# Mutating a nanobody against a bacterial peptidyl-prolyl cis-trans isomerase

Our target is a bacterial peptidyl-prolyl cis-trans isomerase: MSAKADGERFLAENAKQEGVQVTPSGLQYTVIQEGNGPKPSASDVVEVHYHGTFINNKTFDSSYNRGQPASFPLNDVIPGWTEGLQLMSVGSIYKFFIPPHLAYGERGVPGAIPPDSVLIFEVELLAIK

We start from this nanobody, numbered sequentially along its chain: QVQLQESGGGLVQAGGSLRLSCAASGSISGIFLEGWYRQAPGKQRELVAAIAFFGSISYANSVKGRFTISRDNAANTVYLQMNSLKPEDTAVYYCNVILDVVLRRLRDYWGQGTQVTVSS

The two are predicted to dock like this:
């Protein structure tokens, strides 16, 4: 059973679900909550809460469980985040379904993220720094 | 900047045990994955065991059932308990941490290594 095939199947089915948007890059997302603040650009540092899972709902990371928000330069993160967070206004919560080519691809992260993993992130955009 | 301090290596007879420690300090918020790699002379560095921040654990097949990785969150220290040691476990063992899983280029840090030698 191939993680690549499972992920491709997941994304194909997810794209049909109510509320799911698909961008030209293949990034998929839904809006959980829309904020009314500014949108970041790629050169900004963003402050977020996030919750990351695989397609089987197993958690691989979460800032909520770490007990503090995280900040990242938006041009240093995986491409799915760089694109996705620019869609968000401050105060928004989006759910992203990120194909492997917008994340860690065939390489993965040894010991943690298998090759060809689809990554699912629920992201709350708290601030632009 | 993350500093990693390894300890616990040494010489041990086959069948014996050692416990490796890796204490992390510095800018350690965001540690996503911690683990142990080993490298024997003339071989590639290989993953031995890893523990994710959320507790998922992985082992190389060659050490399953003999090695146990664990974490003391209060001390920011990761341990590798190595039991039933074999001569093929002889290698330099390196502690490794990976920060910030969302980064395009993973920010990883390595200890200087600690020698484990298992004599027959």
């Amino acid at each position: 059973m191939s993680a690549k095939a499972d992920g491709e199947r997941f994304l194909a089915e997810n794209a049909k679900q109510e509320g799911v948007q698909v961008t030209p890059s293949g990034l998929q997302y839904t809006v959980i909550q829309e904020g009314n603040g500014p949108k970041p650009s790629a050169s900004d540092v963003v402050e977020v809460h996030y919750h990351g899972t695989f397609i089987n709902n197993k958690t691989f990371d979460s800032s909520y469980n770490r007990g503090q928000p995280a900040s990242f330069p938006l041009n240093d993160v995986i491409p799915g985040w760089t694109e996705g967070l620019q869609l968000m206004s401050v105060g928004s919560i989006y759910k992203f379904f990120i194909p492997p080519h917008l994340a860690y691809g065939e390489r993965g992260v040894p010991g943690a993220i298998p090759p060809d993993s689809v990554l699912i992130f629920e992201v709350e955009l708290l601030a632009i720094k | 900047q993350v500093q990693l301090q390894e300890s616990g290596g040494g010489l041990v007879q086959a069948g014996g045990s050692l416990r490796l420690s890796c204490a992390a300090s510095g800018s350690i918020s965001g540690i996503f994955l911690e683990g142990w790699y080993r490298q024997a002379p003339g071989k590639q560095r290989e993953l031995v065991a890893a523990i994710a921040f959320f507790g998922s654990i992985s082992y190389a097949n060659s050490v399953k059932g003999r090695f146990t990785i664990s974490r003391d969150n209060a001390a920011n220290t990761v341990y590798l308990q190595m039991n039933s040691l074999k001569p093929e476990d002889t290698a330099v063992y390196y502690c490794n941490v990976i920060l910030d899983v969302v980064l395009r280029r993973l920010r990883d840090y390595w200890g200087q290594g600690t020698q484990v030698t298992v004599s027959s």

Every structure and binding outcome here is a computed prediction rather than a measurement.

Trial 1. If Val101Arg and Val102Tyr are made in CDR3, the binder is predicted to bind far worse. In the parent sequence, Val101 rests on target Phe60 and Asp61, and Val102 sits among target Phe72, Trp81 and Phe121. Their backbones hydrogen-bond to target Tyr104 and Ile78, respectively. The variant cannot be placed reliably, so we can only infer that the larger side chains do not fit.

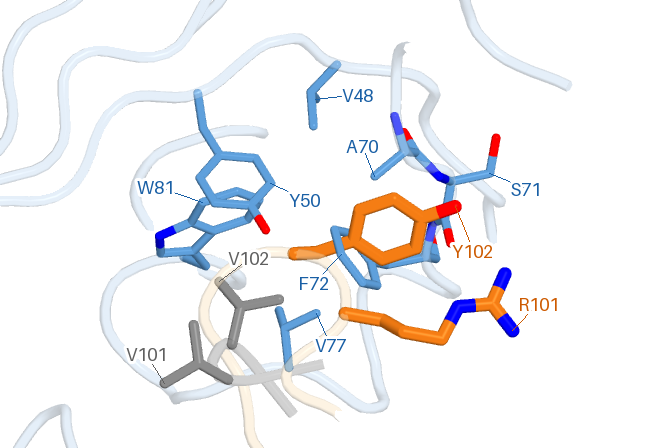
Val101Arg and Val102Tyr laid onto the parent's pose, with old side chains gray, new ones orange, and target residues including Tyr50, Phe72 and Trp81 blue. Each close-up shows one of several predicted models, with close polar atoms joined by dashes; the text counts only contacts that most of the models share.

Trial 2. Following Phe54Leu in CDR2 and Leu103Arg in CDR3, we expect the target to be bound better than by the parent sequence. Leu54 keeps the phenylalanine's contacts with target Thr59, Phe60, Asp61 and Asn65, giving up Ser62. Where Leu103 simply lay against target Asp76, Arg103 adds a salt bridge and reaches target Phe72. That charge pairing is a plausible gain, though we cannot separate the two mutations. We carry both forward.

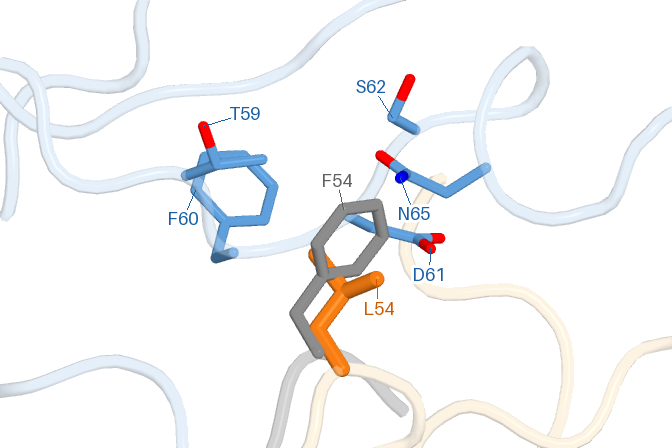
Phe54Leu beside target Thr59, Phe60, Asp61, Ser62 and Asn65.

Trial 3. The predicted binding verdict for Gly30Asp in CDR1 with Leu106Tyr in CDR3 is that it worsens. Binder position 30 only grazes target Arg66 either way, and Tyr106 meets target Tyr104 and Val109 as the leucine did. These contacts do not explain the loss.

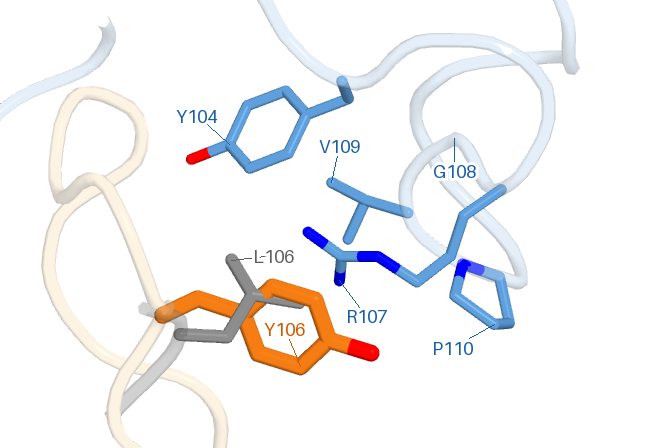
Leu106Tyr near target Tyr104, Val109 and Pro110.

Trial 4. Modelled binding strength for the CDR2 variant Phe53Arg seems lower than for the parent sequence. Phe53 lies against target Asn65 and Arg66. Arg53 keeps only the Arg66 contact, bringing two positive charges together, and the backbone of binder Ile31 loses its hydrogen bond to that residue. Repulsion with no compensating partner is a likely cause.

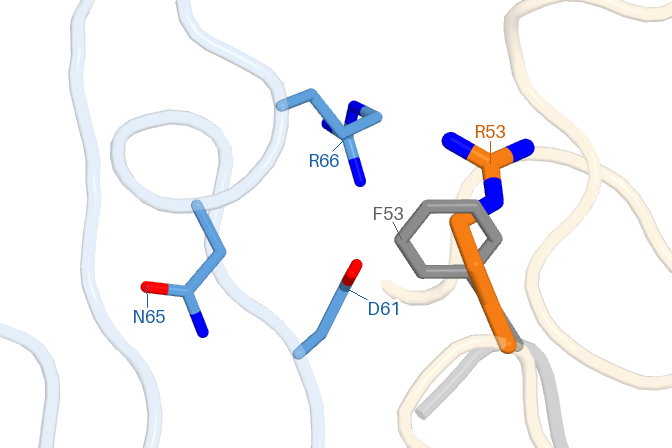
Phe53Arg with target Asp61, Asn65 and Arg66.

Trial 5. If we make Val101Gly, the binder is expected to bind worse. Glycine keeps the backbone hydrogen bond to target Tyr104 and adds one to target Asp61, but loses the valine's packing against target Phe60 and Asp61. That packing appears to be worth more than the extra bond.

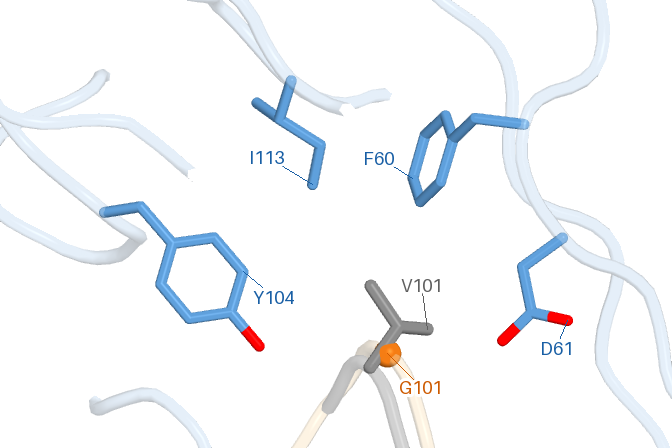
Val101Gly among target Phe60, Asp61, Tyr104 and Ile113.

Trial 6. Following Leu54Lys and Val101Tyr, predicted binding is far weaker than for the parent sequence. Both original side chains touch target Phe60 and Asp61, and the variant has no dependable bound arrangement. Either the charged lysine or the bulky ring could disrupt that shared patch.

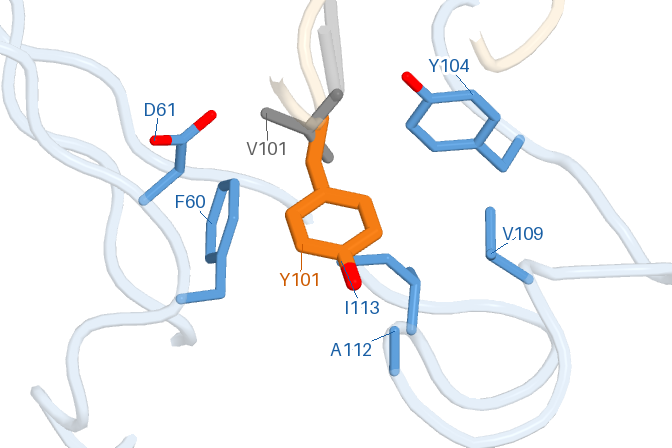
Val101Tyr with target Phe60, Asp61, Tyr104 and Val109.

Trial 7. For Val101Ser with Arg103Leu, the computed verdict is much worse binding. Ser101 still touches target Phe60 and Asp61 and even hydrogen-bonds to the latter, but offers less nonpolar surface than valine. Leu103 loses the salt bridge to target Asp76 and the packing there and on target Phe72. Both changes may contribute.

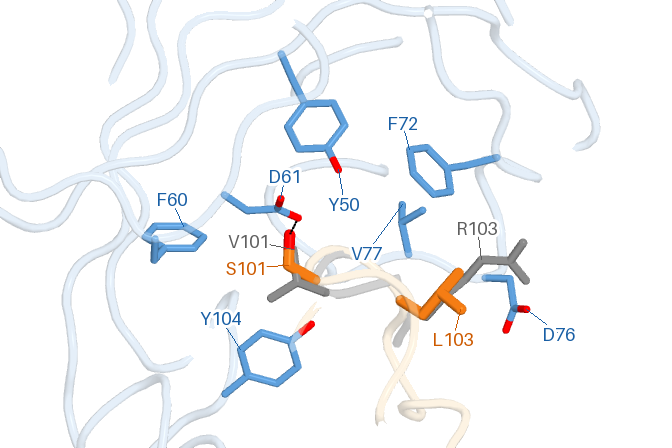
Val101Ser and Arg103Leu facing target Phe60, Asp61, Phe72 and Asp76.

Trial 8. With Glu34Met in CDR1 and Phe53Arg, modelled binding strength seems higher than for the parent sequence. Arg53 is still near target Arg66, but now forms a salt bridge with target Asp61 and a hydrogen bond to target Tyr50. Phe53Arg alone lost ground in trial 4, so Glu34Met makes the difference, although neither residue at 34 steadily touches the target. Perhaps removing the binder's own negative charge frees the arginine to pair across the interface. Both mutations join the parent sequence.

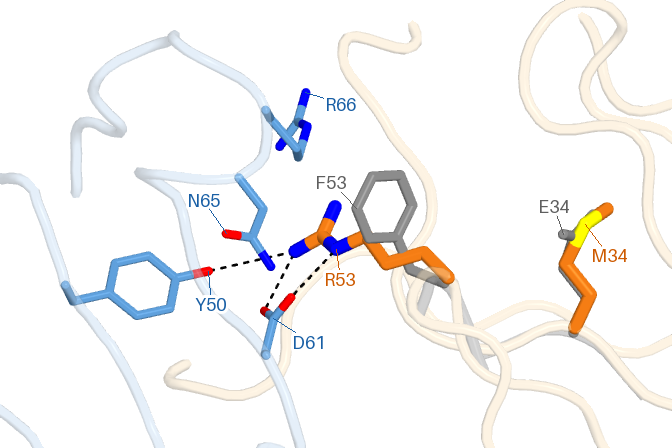
Glu34Met and Phe53Arg with target Tyr50, Asp61, Asn65 and Arg66.

Trial 9. If Arg53Gly is made together with Asp100Ser in CDR3, the binder is predicted to bind far worse. Gly53 has no lasting target contact, so the links to target Tyr50 and Asp61 disappear, while Ser100 touches target Phe72 as the aspartate did. The arginine is the more visible loss, but this pair cannot tell us which mutation costs more.

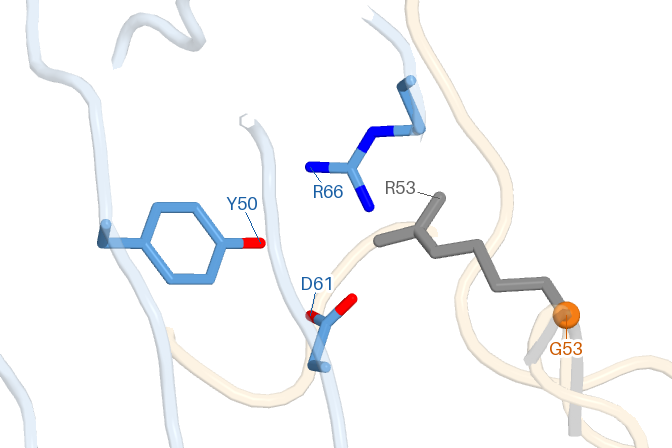
Arg53Gly opposite target Tyr50, Asp61 and Arg66.

Trial 10. Following Arg104Leu in CDR3, the target is expected to be bound about as well as before. Leucine drops the arginine's hydrogen bonds to target Thr82 and the Val77 backbone, yet retains packing on Val77 and the backbone-to-backbone bond with target Asp76. The retained contacts seem sufficient. The parent sequence keeps Arg104.

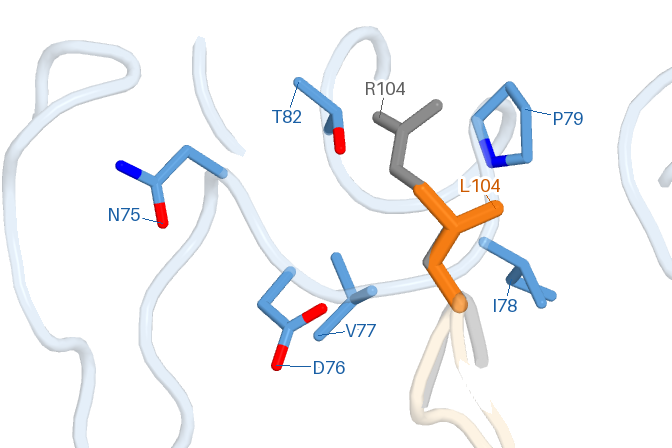
Arg104Leu alongside target Asp76, Val77 and Thr82.

Trial 11. The predicted verdict for Arg107Gly in the binder's CDR3 is roughly steady binding. Neither residue makes a persistent target contact, which probably explains why the side chain is dispensable. We do not carry the mutation forward.

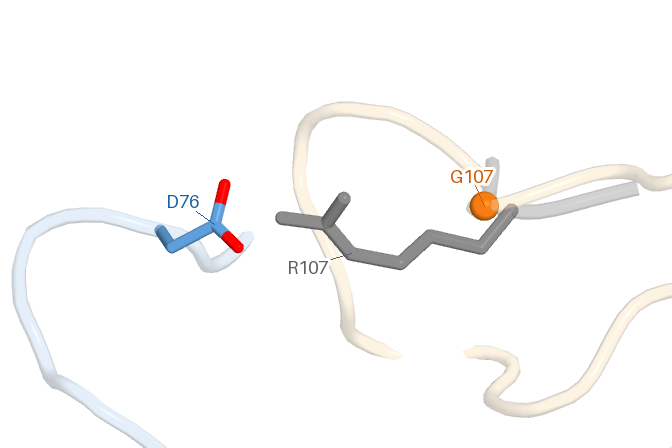
Binder Arg107Gly with target Asp76.

Trial 12. Computed binding strength for the Leu54Val variant seems higher than for the parent sequence. In this parent, Leu54 touches only target Asp61 and Asn65, whereas Val54 settles against target Thr59, Phe60 and Asp61. The shorter, branched side chain apparently fits this strand better, and we keep it.

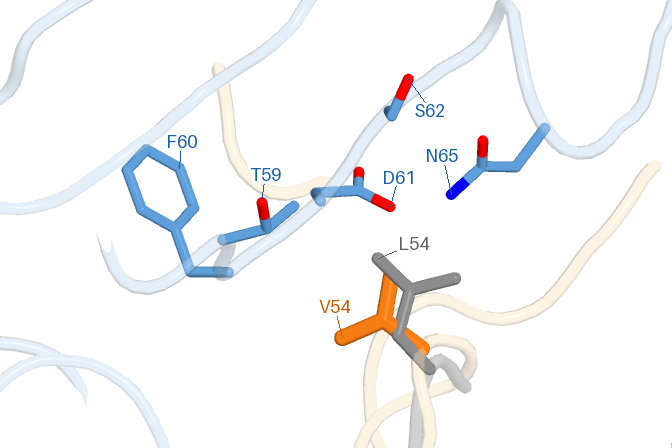
Leu54Val against target Thr59, Phe60, Asp61 and Asn65.

Trial 13. If we make Leu33Lys in CDR1, the binder is expected to bind much more weakly. Leu33 covers Gly111 and Ala112 in a target loop. Lysine keeps the Ala112 contact and hydrogen-bonds to the backbone of target Pro110, but leaves Gly111. One hydrogen bond probably cannot repay the lost packing and the cost of putting a charge against this uncharged stretch.

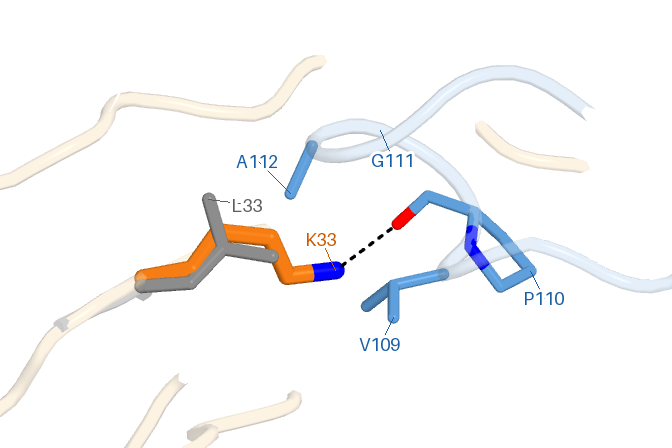
Leu33Lys beside target Pro110, Gly111 and Ala112.

Trial 14. Following Asp100Ser and Val101Ile, predicted binding is far worse than for the parent sequence. Ser100 now only brushes target Phe72. Ile101 gains target Tyr104, Val109 and Ile113 as packing partners but loses target Tyr50, as does the hydrogen bond from binder Arg53. Touching more residues need not mean a better fit, though either mutation could be responsible.

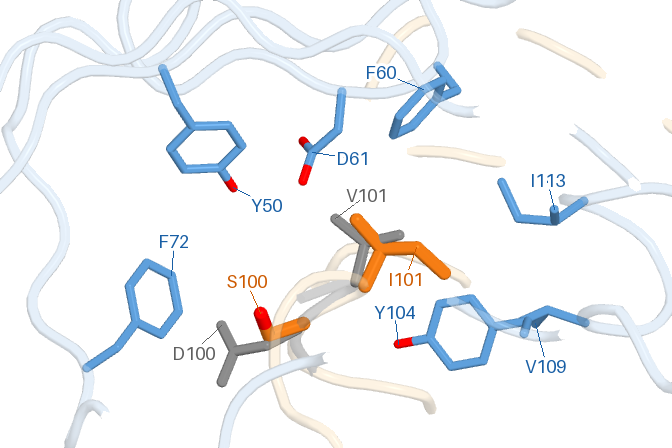
Asp100Ser and Val101Ile among target Tyr50, Phe60, Phe72 and Tyr104.

Trial 15. For Ser58Glu in CDR2 with Val101Gly, the modelled verdict is greatly worsened binding. Glu58 keeps the serine's contact with target Gly111 and adds a hydrogen bond to its backbone. Gly101 gives up packing on target Tyr50, Phe60 and Asp61, and binder Arg53 loses its bonds to Tyr50 and Asp61. This agrees with trial 5, but leaves the glutamate's own effect unknown.

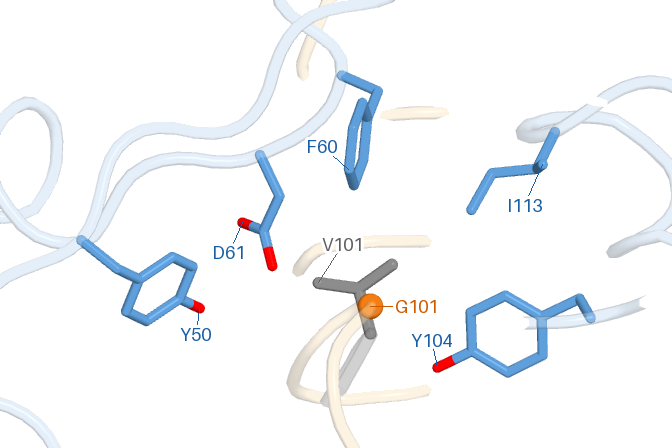
Val101Gly with target Tyr50, Phe60, Asp61 and Tyr104.

Trial 16. Predicted binding strength for the Val54Gly variant seems lower than for the parent sequence. Glycine no longer reaches target Thr59, Phe60 or Asp61, suggesting that a smaller residue helps here only while it can still pack against the strand.

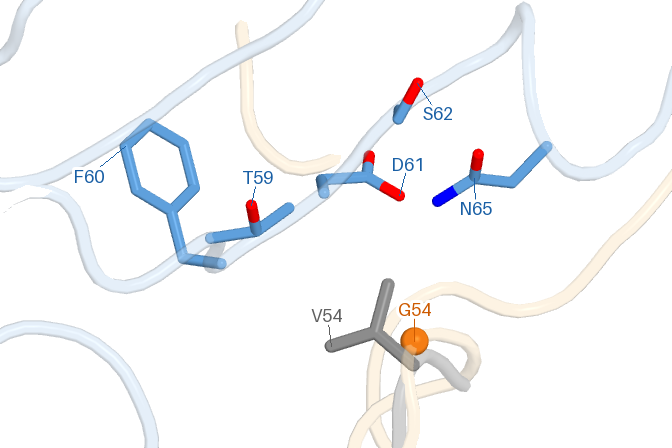
Val54Gly across from target Thr59, Phe60 and Asp61.

Trial 17. If Asp100Tyr and Val102Trp are made, we expect far worse binding. Tyr100 loses the aspartate's contact with target Phe72. Trp102 keeps target Phe72 and Trp81 and spreads onto Tyr50, Ala70 and Val77, but no longer meets Phe121. Binder Arg53 also loses its hydrogen bond and salt bridge, so the added bulk may unseat neighbouring contacts.

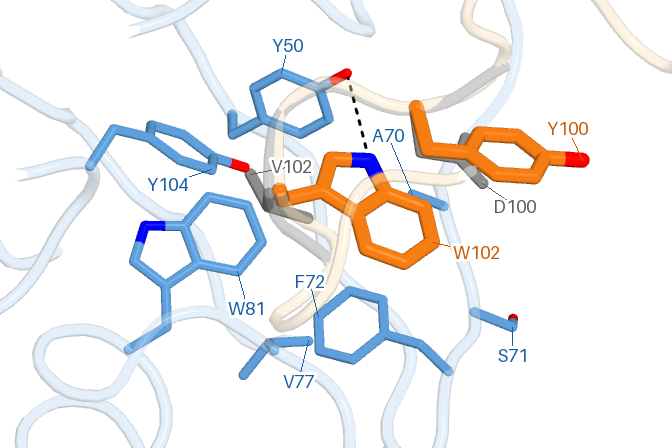
Asp100Tyr and Val102Trp with target Tyr50, Ala70, Phe72 and Trp81.

Trial 18. Following Leu106Tyr alone, the target is predicted to be bound worse than by the parent sequence. Leucine lies against target Tyr104 and Val109, while tyrosine shifts to Val109 and Pro110. The aliphatic shape seems to fit better, although the Tyr104 contact survived in trial 3, so its loss may not be the whole reason.

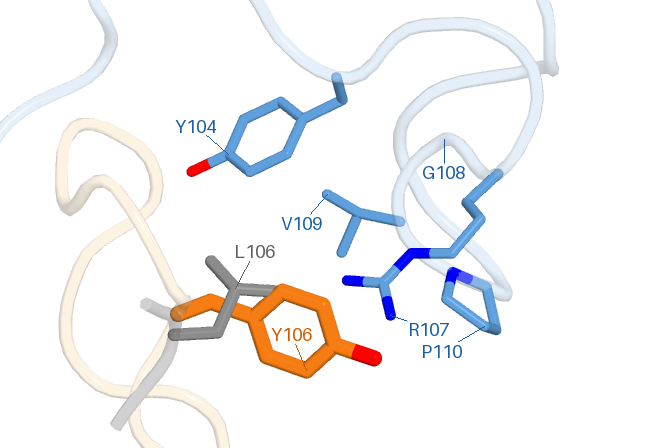
Leu106Tyr beside target Tyr104, Val109 and Pro110.

The best design comes from trial 12 and is predicted to bind far better than the start, with a confidently modelled interface. It carries Glu34Met, Phe53Arg, Phe54Val and Leu103Arg: QVQLQESGGGLVQAGGSLRLSCAASGSISGIFLMGWYRQAPGKQRELVAAIARVGSISYANSVKGRFTISRDNAANTVYLQMNSLKPEDTAVYYCNVILDVVRRRLRDYWGQGTQVTVSS

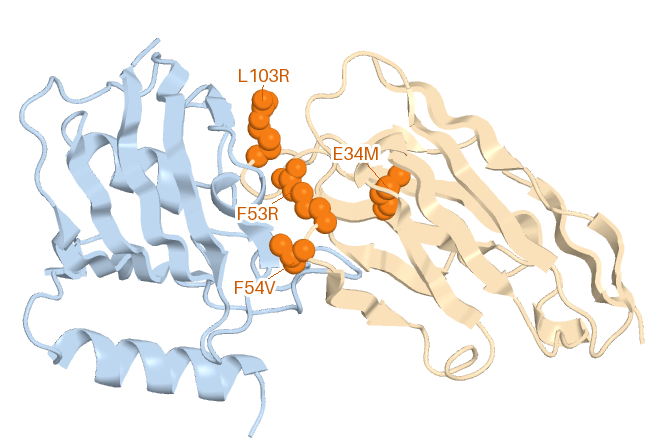
The final complex, with the target pale blue, the binder pale orange and side chains that differ from the start as orange spheres.

So what does this target want? The predictions favor compact nonpolar side chains in CDR3: Val101 against target Tyr50, Phe60 and Asp61, and Val102 among target Phe72, Trp81 and Phe121, with the loop's backbone bonded to target Asp76, Ile78 and Tyr104. Around them, they favor aliphatic packing from binder Val54 on the target's Thr59 to Asp61 strand, Leu33 on target Gly111 and Ala112, and Leu106 on target Tyr104 and Val109.

They favor positive charge where it finds an acidic partner: binder Arg103 with target Asp76, and binder Arg53, accompanied by Met34, with target Asp61. Binder positions 104 and 107 tolerate the replacements tried. The predictions argue against glycine at binder positions 54 or 101, lysine at 33 and tyrosine at 106. Larger residues at 101 or 102 and replacing Asp100 also look unfavorable, though we have seen those only in paired mutations.